Recognition of redox-active disulfide protein 2 by an antibody Fv

The target was redox-active disulfide protein 2, a small bacterial protein. Its site for the antibody combined a short helix with the loop that follows it, presenting hydrophobic side chains and exposed backbone between basic residues.

Target sequence: MEIKILGSGCKNCVNLAANAKEALDNLGVNGEIIKVTDFKEIASYGVMRTPGLVVDGKVVSSGKVLTAKEIAEIIKK

Starting Fv: VH: EVQLQQSGTVLARPGTSVKMSCKASGYTFTSYFIHWVKQRPGQGLEWIGSIVPLNGLTNYKQKFKGKAKLTAVTSASTAYMEVNSLTNEDSAVYYCTRSRFNGPFDYWGQGTLVTVSA VL: DIQMTQTTSSLSASLGDRVTIGCRASQDIDDELNWYQQKPDGAVRLLIYYADKLQSGVPSRFSGSGSGTHFSLTISNLEQEDIGTYFCHQTYDTTRTFGSGTKLEIK

In silico complex, binder last:
């Protein structure tokens, strides 16, 4: 599975990425975490607040730092 | 210099629509979001909604969904807002402004006064 | 919606005074708080962003402080051109709520 973190490397973007990695590790799921920092690429998802979380091409949150548990619940579906 | 130049004063009848413009200059139009803000006479500032000029995607405050329509024409560096089914409650000054993501509204247009009267 | 409260709706001060305008958020918004000045003619400009960062071109007599739920804007050495209404503004969530404003008059 593919997880994208939308944002320019701010503290919250780093925290969200770490939580996503923890979620994958806790579930035992193989996945790639990709950081997207380009303004035009981020905006193309329709995200106006960072960090954004994209799971397999679908935007699942923006402007929030989801916990590893919240991310794991999204991934389990 | 960054400028957001808004269209002129509108006198309108109830039940009609108005479309106002916000022309950007001095920066790359597609590198910022455009926001619209309402201010009724003697009142505070109220965010209406935002547009991504790059691709036309919008986000609205709930009370303005279906009431306001935001568009942008990137070749003209211009954002538009249309307010429909005008009532006295729509009489206000409307500002356009810009931001990146979680950033502030750093530059503002001069405002467009809309007066709705029978 | 995050409510932004400015309990002082108007204040009057003399030239050269130091004035402080408060703003309170209904929840923790970290430092995602901005301050704007609206001149009597309606012109709006950004003064302070991220609670305490001064916007380019704004005089250094303007300063901001606070985090979490309590914020203030301070204007030192008040000048005639500072007449206007000052709004706080949160960008912590999508509703981007403004405070009700504090009108500053020079007596």

Every structure and binding effect described here was computed, and none was measured. Numbering runs sequentially along each chain rather than by an antibody scheme. Binder residues carry the prefix VH or VL, and residues without a prefix belong to the target.

In the starting model, VH F101 lay against F39, I42, M48 and T50. VH F33 touched F39 and M48, VH R100 met F39, and VH V52 and VH N59 flanked M48. Along the helix, VH L54 rested on K40 and VH N55 hydrogen-bonded to the backbone of A43. Along the loop, VH N102 engaged R49 and T50, while the backbone of VL Y92 bonded to R49. Each mutant was made from the incumbent, the best design up to that point.

1. The swap VH N102T replaced an asparagine that lay against R49 and hydrogen-bonded to the backbone of T50. Predicted binding was reduced, and the starting design remained the incumbent. Threonine only grazed S8 and T50. Elsewhere, VH V52 reached F39 and VH F101 reached A43, while VH N59 left M48. The new packing apparently could not make up for the lost bond to the loop.

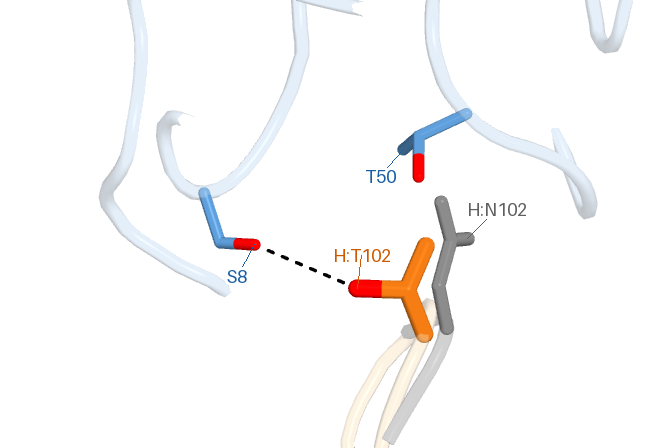
VH N102T near target S8 and T50, with the earlier binder laid onto the new pose, the old side chain in gray, the new one in orange and target residues in blue. These views use one predicted model apiece and draw its polar contacts as dashes; the discussion ignores those that don't recur across predictions.

2. VH N102Y put a large aromatic ring in place of the same asparagine beside R49 and T50. Predicted binding was greatly reduced. The mutant could not be placed reliably on the target, so its contacts were unknown. Tyrosine may have been too bulky for a position so close to the target backbone.

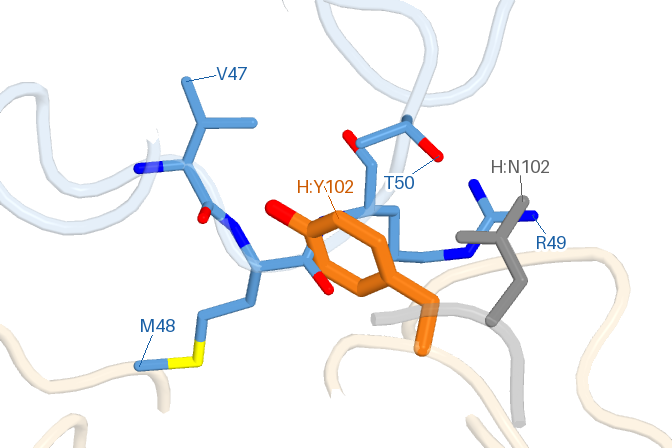
VH N102Y laid onto the incumbent's pose, with target V47, M48, R49 and T50.

3. VH N102S exchanged that asparagine, the partner of the T50 backbone, for a small hydroxyl side chain. The result was a large reduction in predicted binding, with no dependable model of the complex. Since serine, threonine and tyrosine can all form hydrogen bonds, the position probably depended on the particular reach and geometry of the amide.

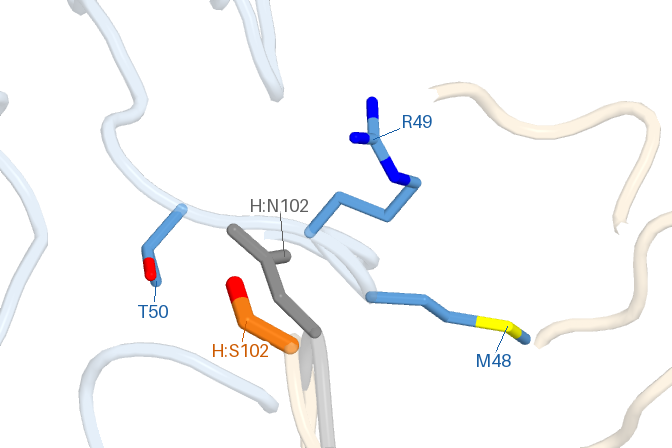
VH N102S laid onto the incumbent's pose, with target M48, R49 and T50.

4. VH V52R introduced a long cationic side chain where valine had touched M48. Predicted binding was sharply reduced, and no trustworthy pose emerged. Arginine would plausibly have crowded this nonpolar contact and been costly to remove from water.

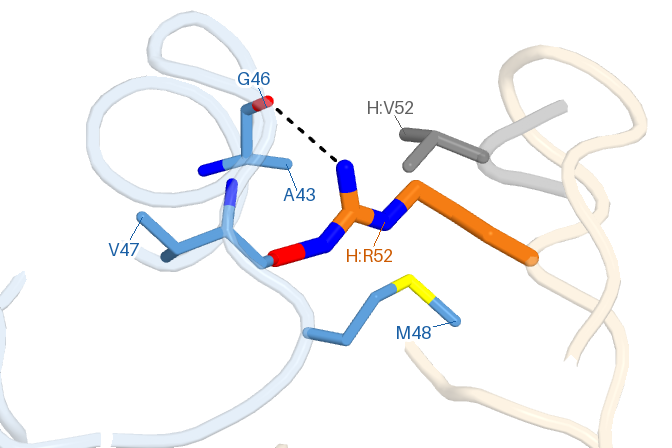
VH V52R with target A43, G46, V47 and M48.

5. In VH T58F, phenylalanine replaced a threonine that only brushed M48. Predicted binding improved, and the mutant became the incumbent. The ring itself made no more than glancing contact with M48, but its neighbor VH L57 now lay against that methionine. The benefit may therefore have been indirect, arising from the way the binder's loop was seated.

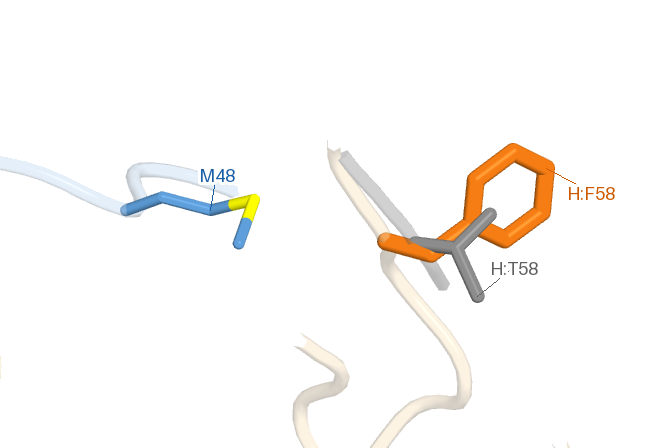
VH T58F near target M48, with the earlier binder laid onto the new pose.

6. VH L54Q substituted an amide for the leucine resting on K40. This swap reduced predicted binding. Glutamine kept the contact and added a hydrogen bond to the K40 backbone, but VH N55 lost its bond to A43, VH L57 left M48, and a salt bridge between VL D30 and K11 disappeared. The local gain seemed to be outweighed by losses across the interface.

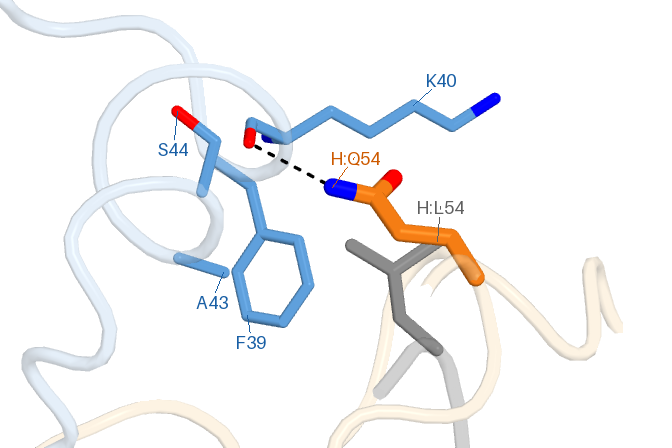
VH L54Q with target F39, K40, A43 and S44.

7. VH R100K exchanged one basic residue for another at a position touching F39. Predicted binding was essentially unchanged, and arginine was retained. Lysine met F39 as well, suggesting that a long side chain sufficed and the guanidinium group was dispensable.

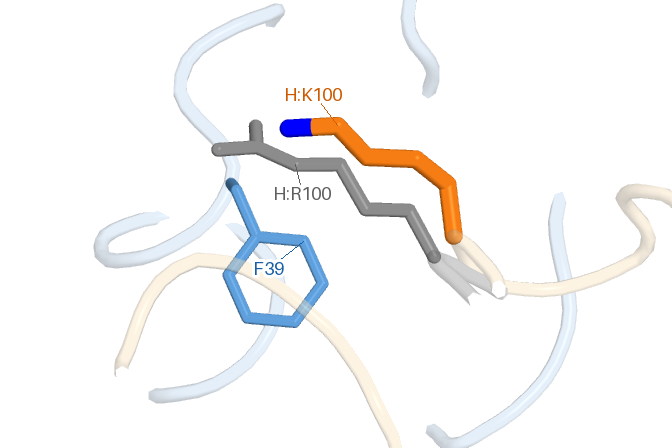
VH R100K beside target F39.

8. VH F33L replaced a ring that touched F39 and M48 with a smaller aliphatic group. Predicted binding was improved, and the swap was carried forward. Leucine stayed against F39 but no longer touched M48. The contacts alone did not explain the gain, although a smaller hydrophobe might have eased crowding.

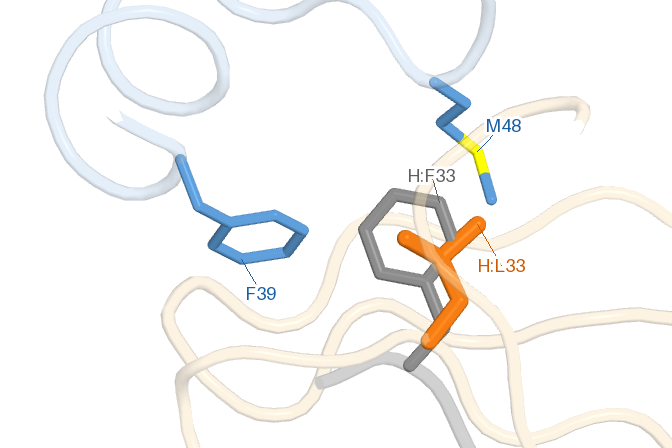
VH F33L with target F39 and M48.

9. This mutant combined VL T91Q and VL R96Q. The backbone of VL T91 had hydrogen-bonded to R49, while VL R96 had held a positive charge close to that same arginine. The pair improved predicted binding, and both swaps entered the incumbent. VL Q91 preserved the backbone bond, VL Q96 made no persistent target contact, and VH F101 lost a contact with R49. Relief of charge repulsion was a likely reason, but neither swap was tested alone.

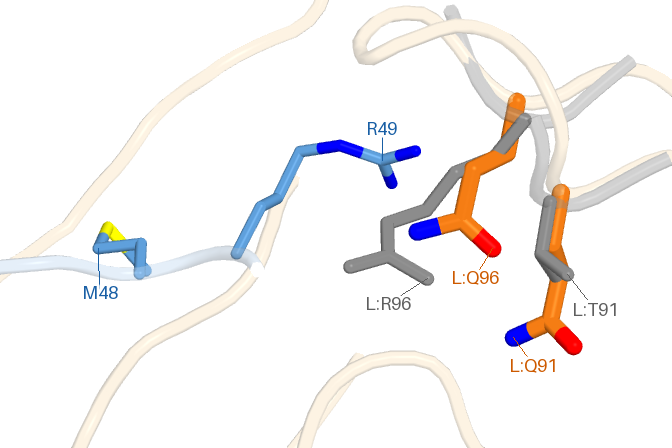
VL T91Q and VL R96Q with target M48 and R49.

10. VH L33K placed a charged side chain where leucine lay against F39. Predicted binding was greatly reduced. Lysine gave up F39 and hydrogen-bonded to the backbone of M48. VH L54 and VH N55 also gained contact with A43, and VH N55 bonded to the backbone of V47. These additions probably could not repay the cost of burying a charge in a hydrophobic patch.

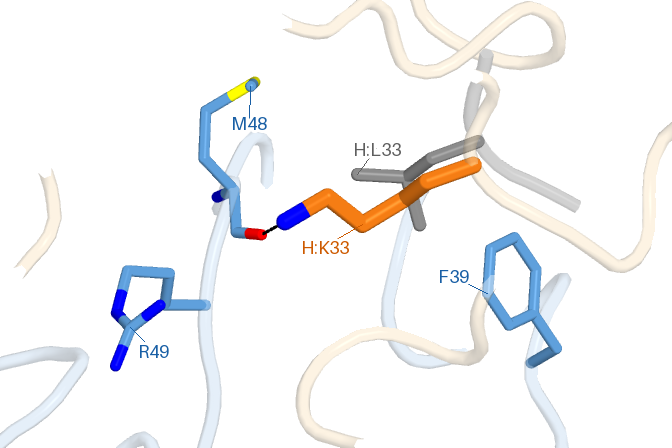
VH L33K with target F39, M48 and R49.

11. VH L57F and VH F101L were made together. The old leucine had touched G46 and M48, and the old phenylalanine F39, I42, A43, M48 and T50. A large reduction in predicted binding followed. VH F57 kept only G46, while VH L101 lost A43. Elsewhere, VH L54 reached F39, VH N102 gained a hydrogen bond to T50, and VL E32 formed a salt bridge with R49. Against this, VH R100 left F39, VL T94 left R49, and VL D31 lost its salt bridge with K11. Poorer hydrophobic fit may have shifted the interface, though the effect could not be assigned to either swap.

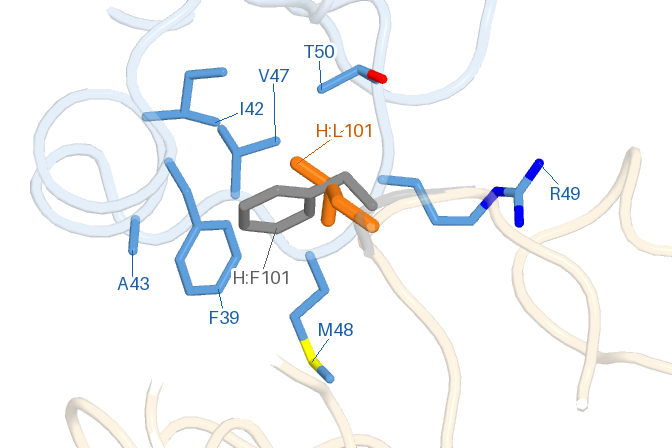
VH F101L with target F39, I42, A43 and V47 through T50.

12. VH F101W enlarged the ring lying among F39, I42, A43, M48 and T50. Predicted binding was reduced. Tryptophan kept all those partners and added V47, so lost contacts were not the explanation. The larger indole may have fitted the space less comfortably.

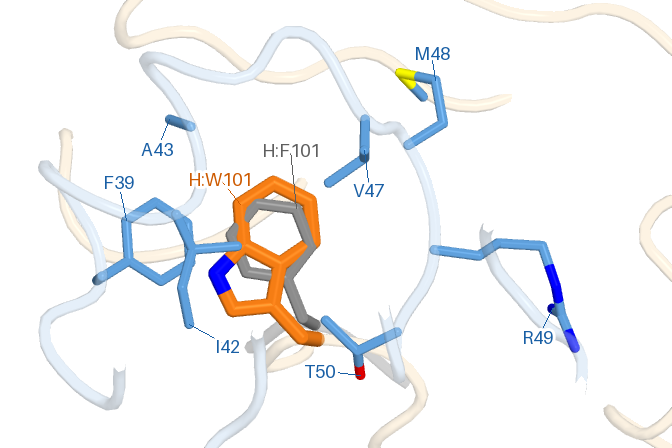
VH F101W with target F39, I42, A43 and V47 through T50.

13. VH F101Y added a hydroxyl to the same ring between the target's helix and loop. Predicted binding was about unchanged, and phenylalanine stayed. Tyrosine preserved the existing contacts, reached V47 and R49, and hydrogen-bonded to the V47 backbone. That bond perhaps only repaid the cost of stripping water from the hydroxyl.

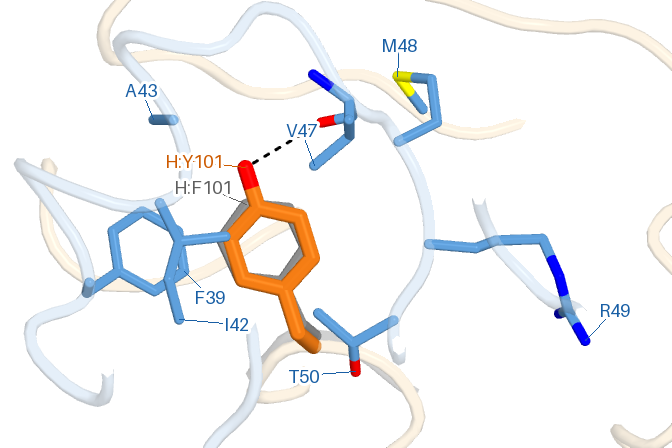
VH F101Y with target F39, I42, A43 and V47 through T50.

14. VL Y92F removed the hydroxyl from a residue whose backbone bonded to R49. It left predicted binding effectively unchanged and was not adopted. Phenylalanine made the same bond, consistent with an interaction that belonged to the main chain and had little need of the hydroxyl.

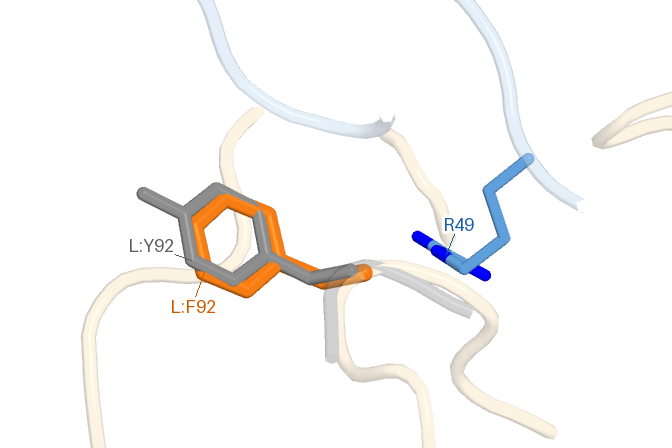
VL Y92F beside target R49.

15. VH L54W put an indole in place of the leucine resting on K40. Predicted binding improved, making this mutant the incumbent. Tryptophan still lay against K40, and VH T30 gained a hydrogen bond to that lysine. A broad aromatic face can cover the methylene groups of lysine, and here it may also have helped position the amino group for the new bond.

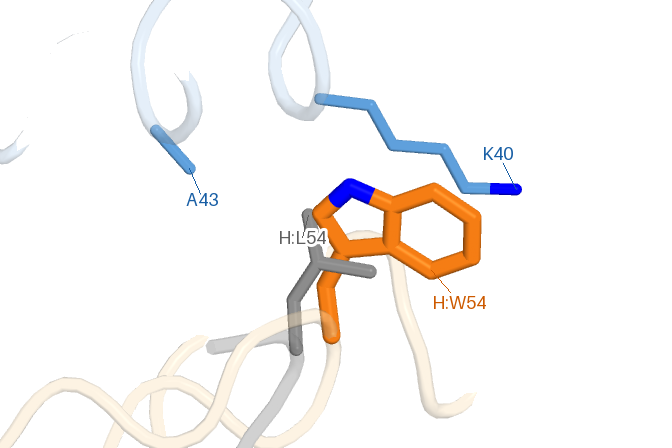
VH L54W with target K40 and A43.

16. VH S50R replaced a small serine at the fringe of M48 with arginine. Predicted binding was strongly reduced. The new side chain brought its positive charge close to R49, making repulsion the likely cause, possibly compounded by bulk.

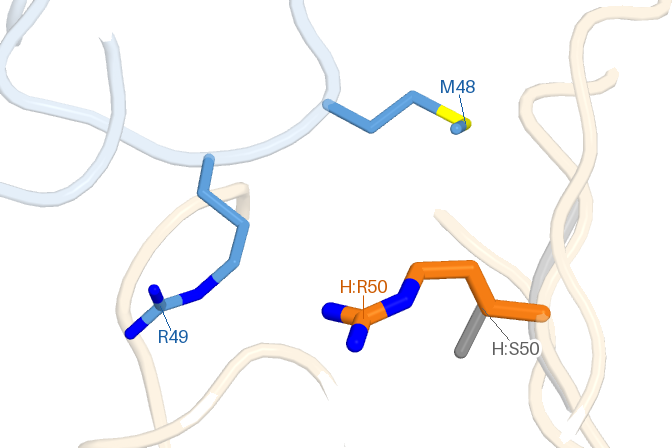
VH S50R with target M48 and R49.

17. VH F101M substituted a flexible thioether for the ring touching F39, I42, A43, M48 and T50. The mutant showed reduced predicted binding. Methionine reached the same residues, and VH L57 gained contact with A43, so the contacts did not account for the decline. A flat, rigid ring probably filled the space better and lost less freedom on binding.

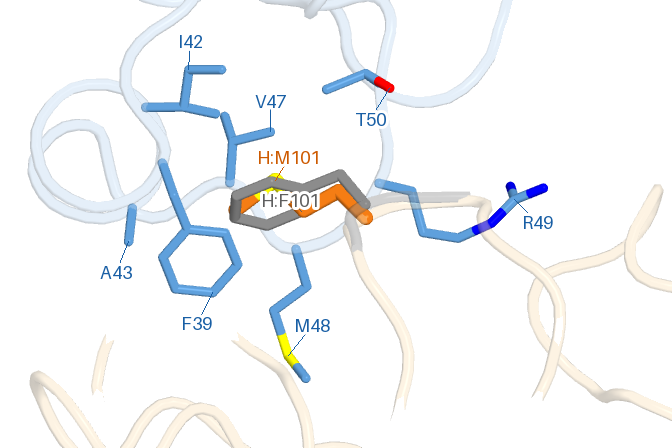
VH F101M with target F39, I42, A43 and V47 through T50.

18. VL T94S removed a methyl group from a threonine lying against R49. Predicted binding remained nearly unchanged, and the incumbent stood. Serine only skimmed R49, which suggested that this contact contributed little.

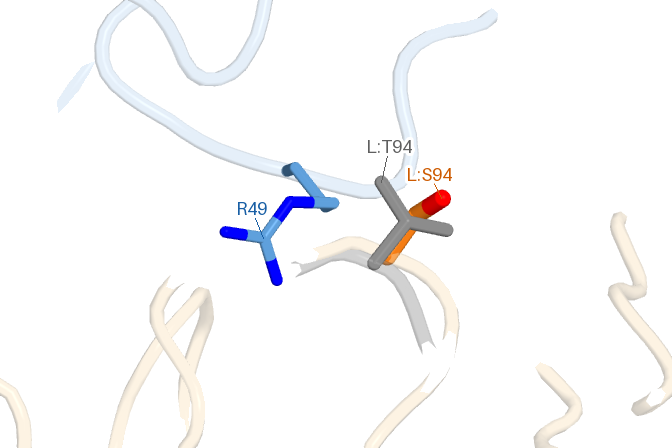
VL T94S beside target R49.

The best design overall was mutant 15, which carried VH F33L, VH L54W, VH T58F, VL T91Q and VL R96Q. Its predicted binding was greatly improved over that of the starting Fv, and its modelled interface was well defined.

Final Fv: VH: EVQLQQSGTVLARPGTSVKMSCKASGYTFTSYLIHWVKQRPGQGLEWIGSIVPWNGLFNYKQKFKGKAKLTAVTSASTAYMEVNSLTNEDSAVYYCTRSRFNGPFDYWGQGTLVTVSA VL: DIQMTQTTSSLSASLGDRVTIGCRASQDIDDELNWYQQKPDGAVRLLIYYADKLQSGVPSRFSGSGSGTHFSLTISNLEQEDIGTYFCHQQYDTTQTFGSGTKLEIK

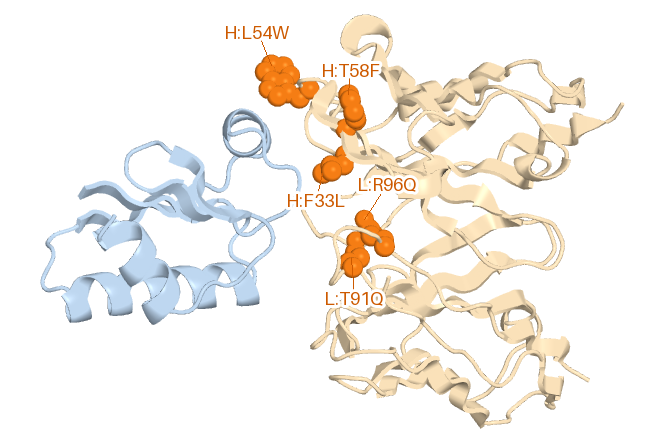
The whole final complex, with the target in pale blue, the binder in pale orange and the side chains that differ from the start as orange spheres.

For this target, the predictions favored a closely fitted nonpolar surface over F39, I42 and M48. At its center, VH 101 was best served by phenylalanine or tyrosine, ahead of tryptophan or methionine. Leucine was preferred at VH 33, with VH V52 and VH L57 completing the cover and phenylalanine at VH 58 apparently helping indirectly. Tryptophan at VH 54 suited K40, while VH 100 accepted either arginine or lysine against F39.

Around that core, the favored design held the target backbone through VH N55 and VH N102, and no replacement tried for the latter matched asparagine. The backbones of VL Q91 and VL Y92 engaged R49, and conservative swaps were tolerated at VL 92 and VL 94. VL D30 and VL D31 paired with K11, and VL E32 bonded to N12. Above all, the predictions argued against positive charge near R49 or within the hydrophobic patch, as at VH 33, VH 50 and VH 52, and against gaining a hydrogen bond at the expense of existing nonpolar contacts.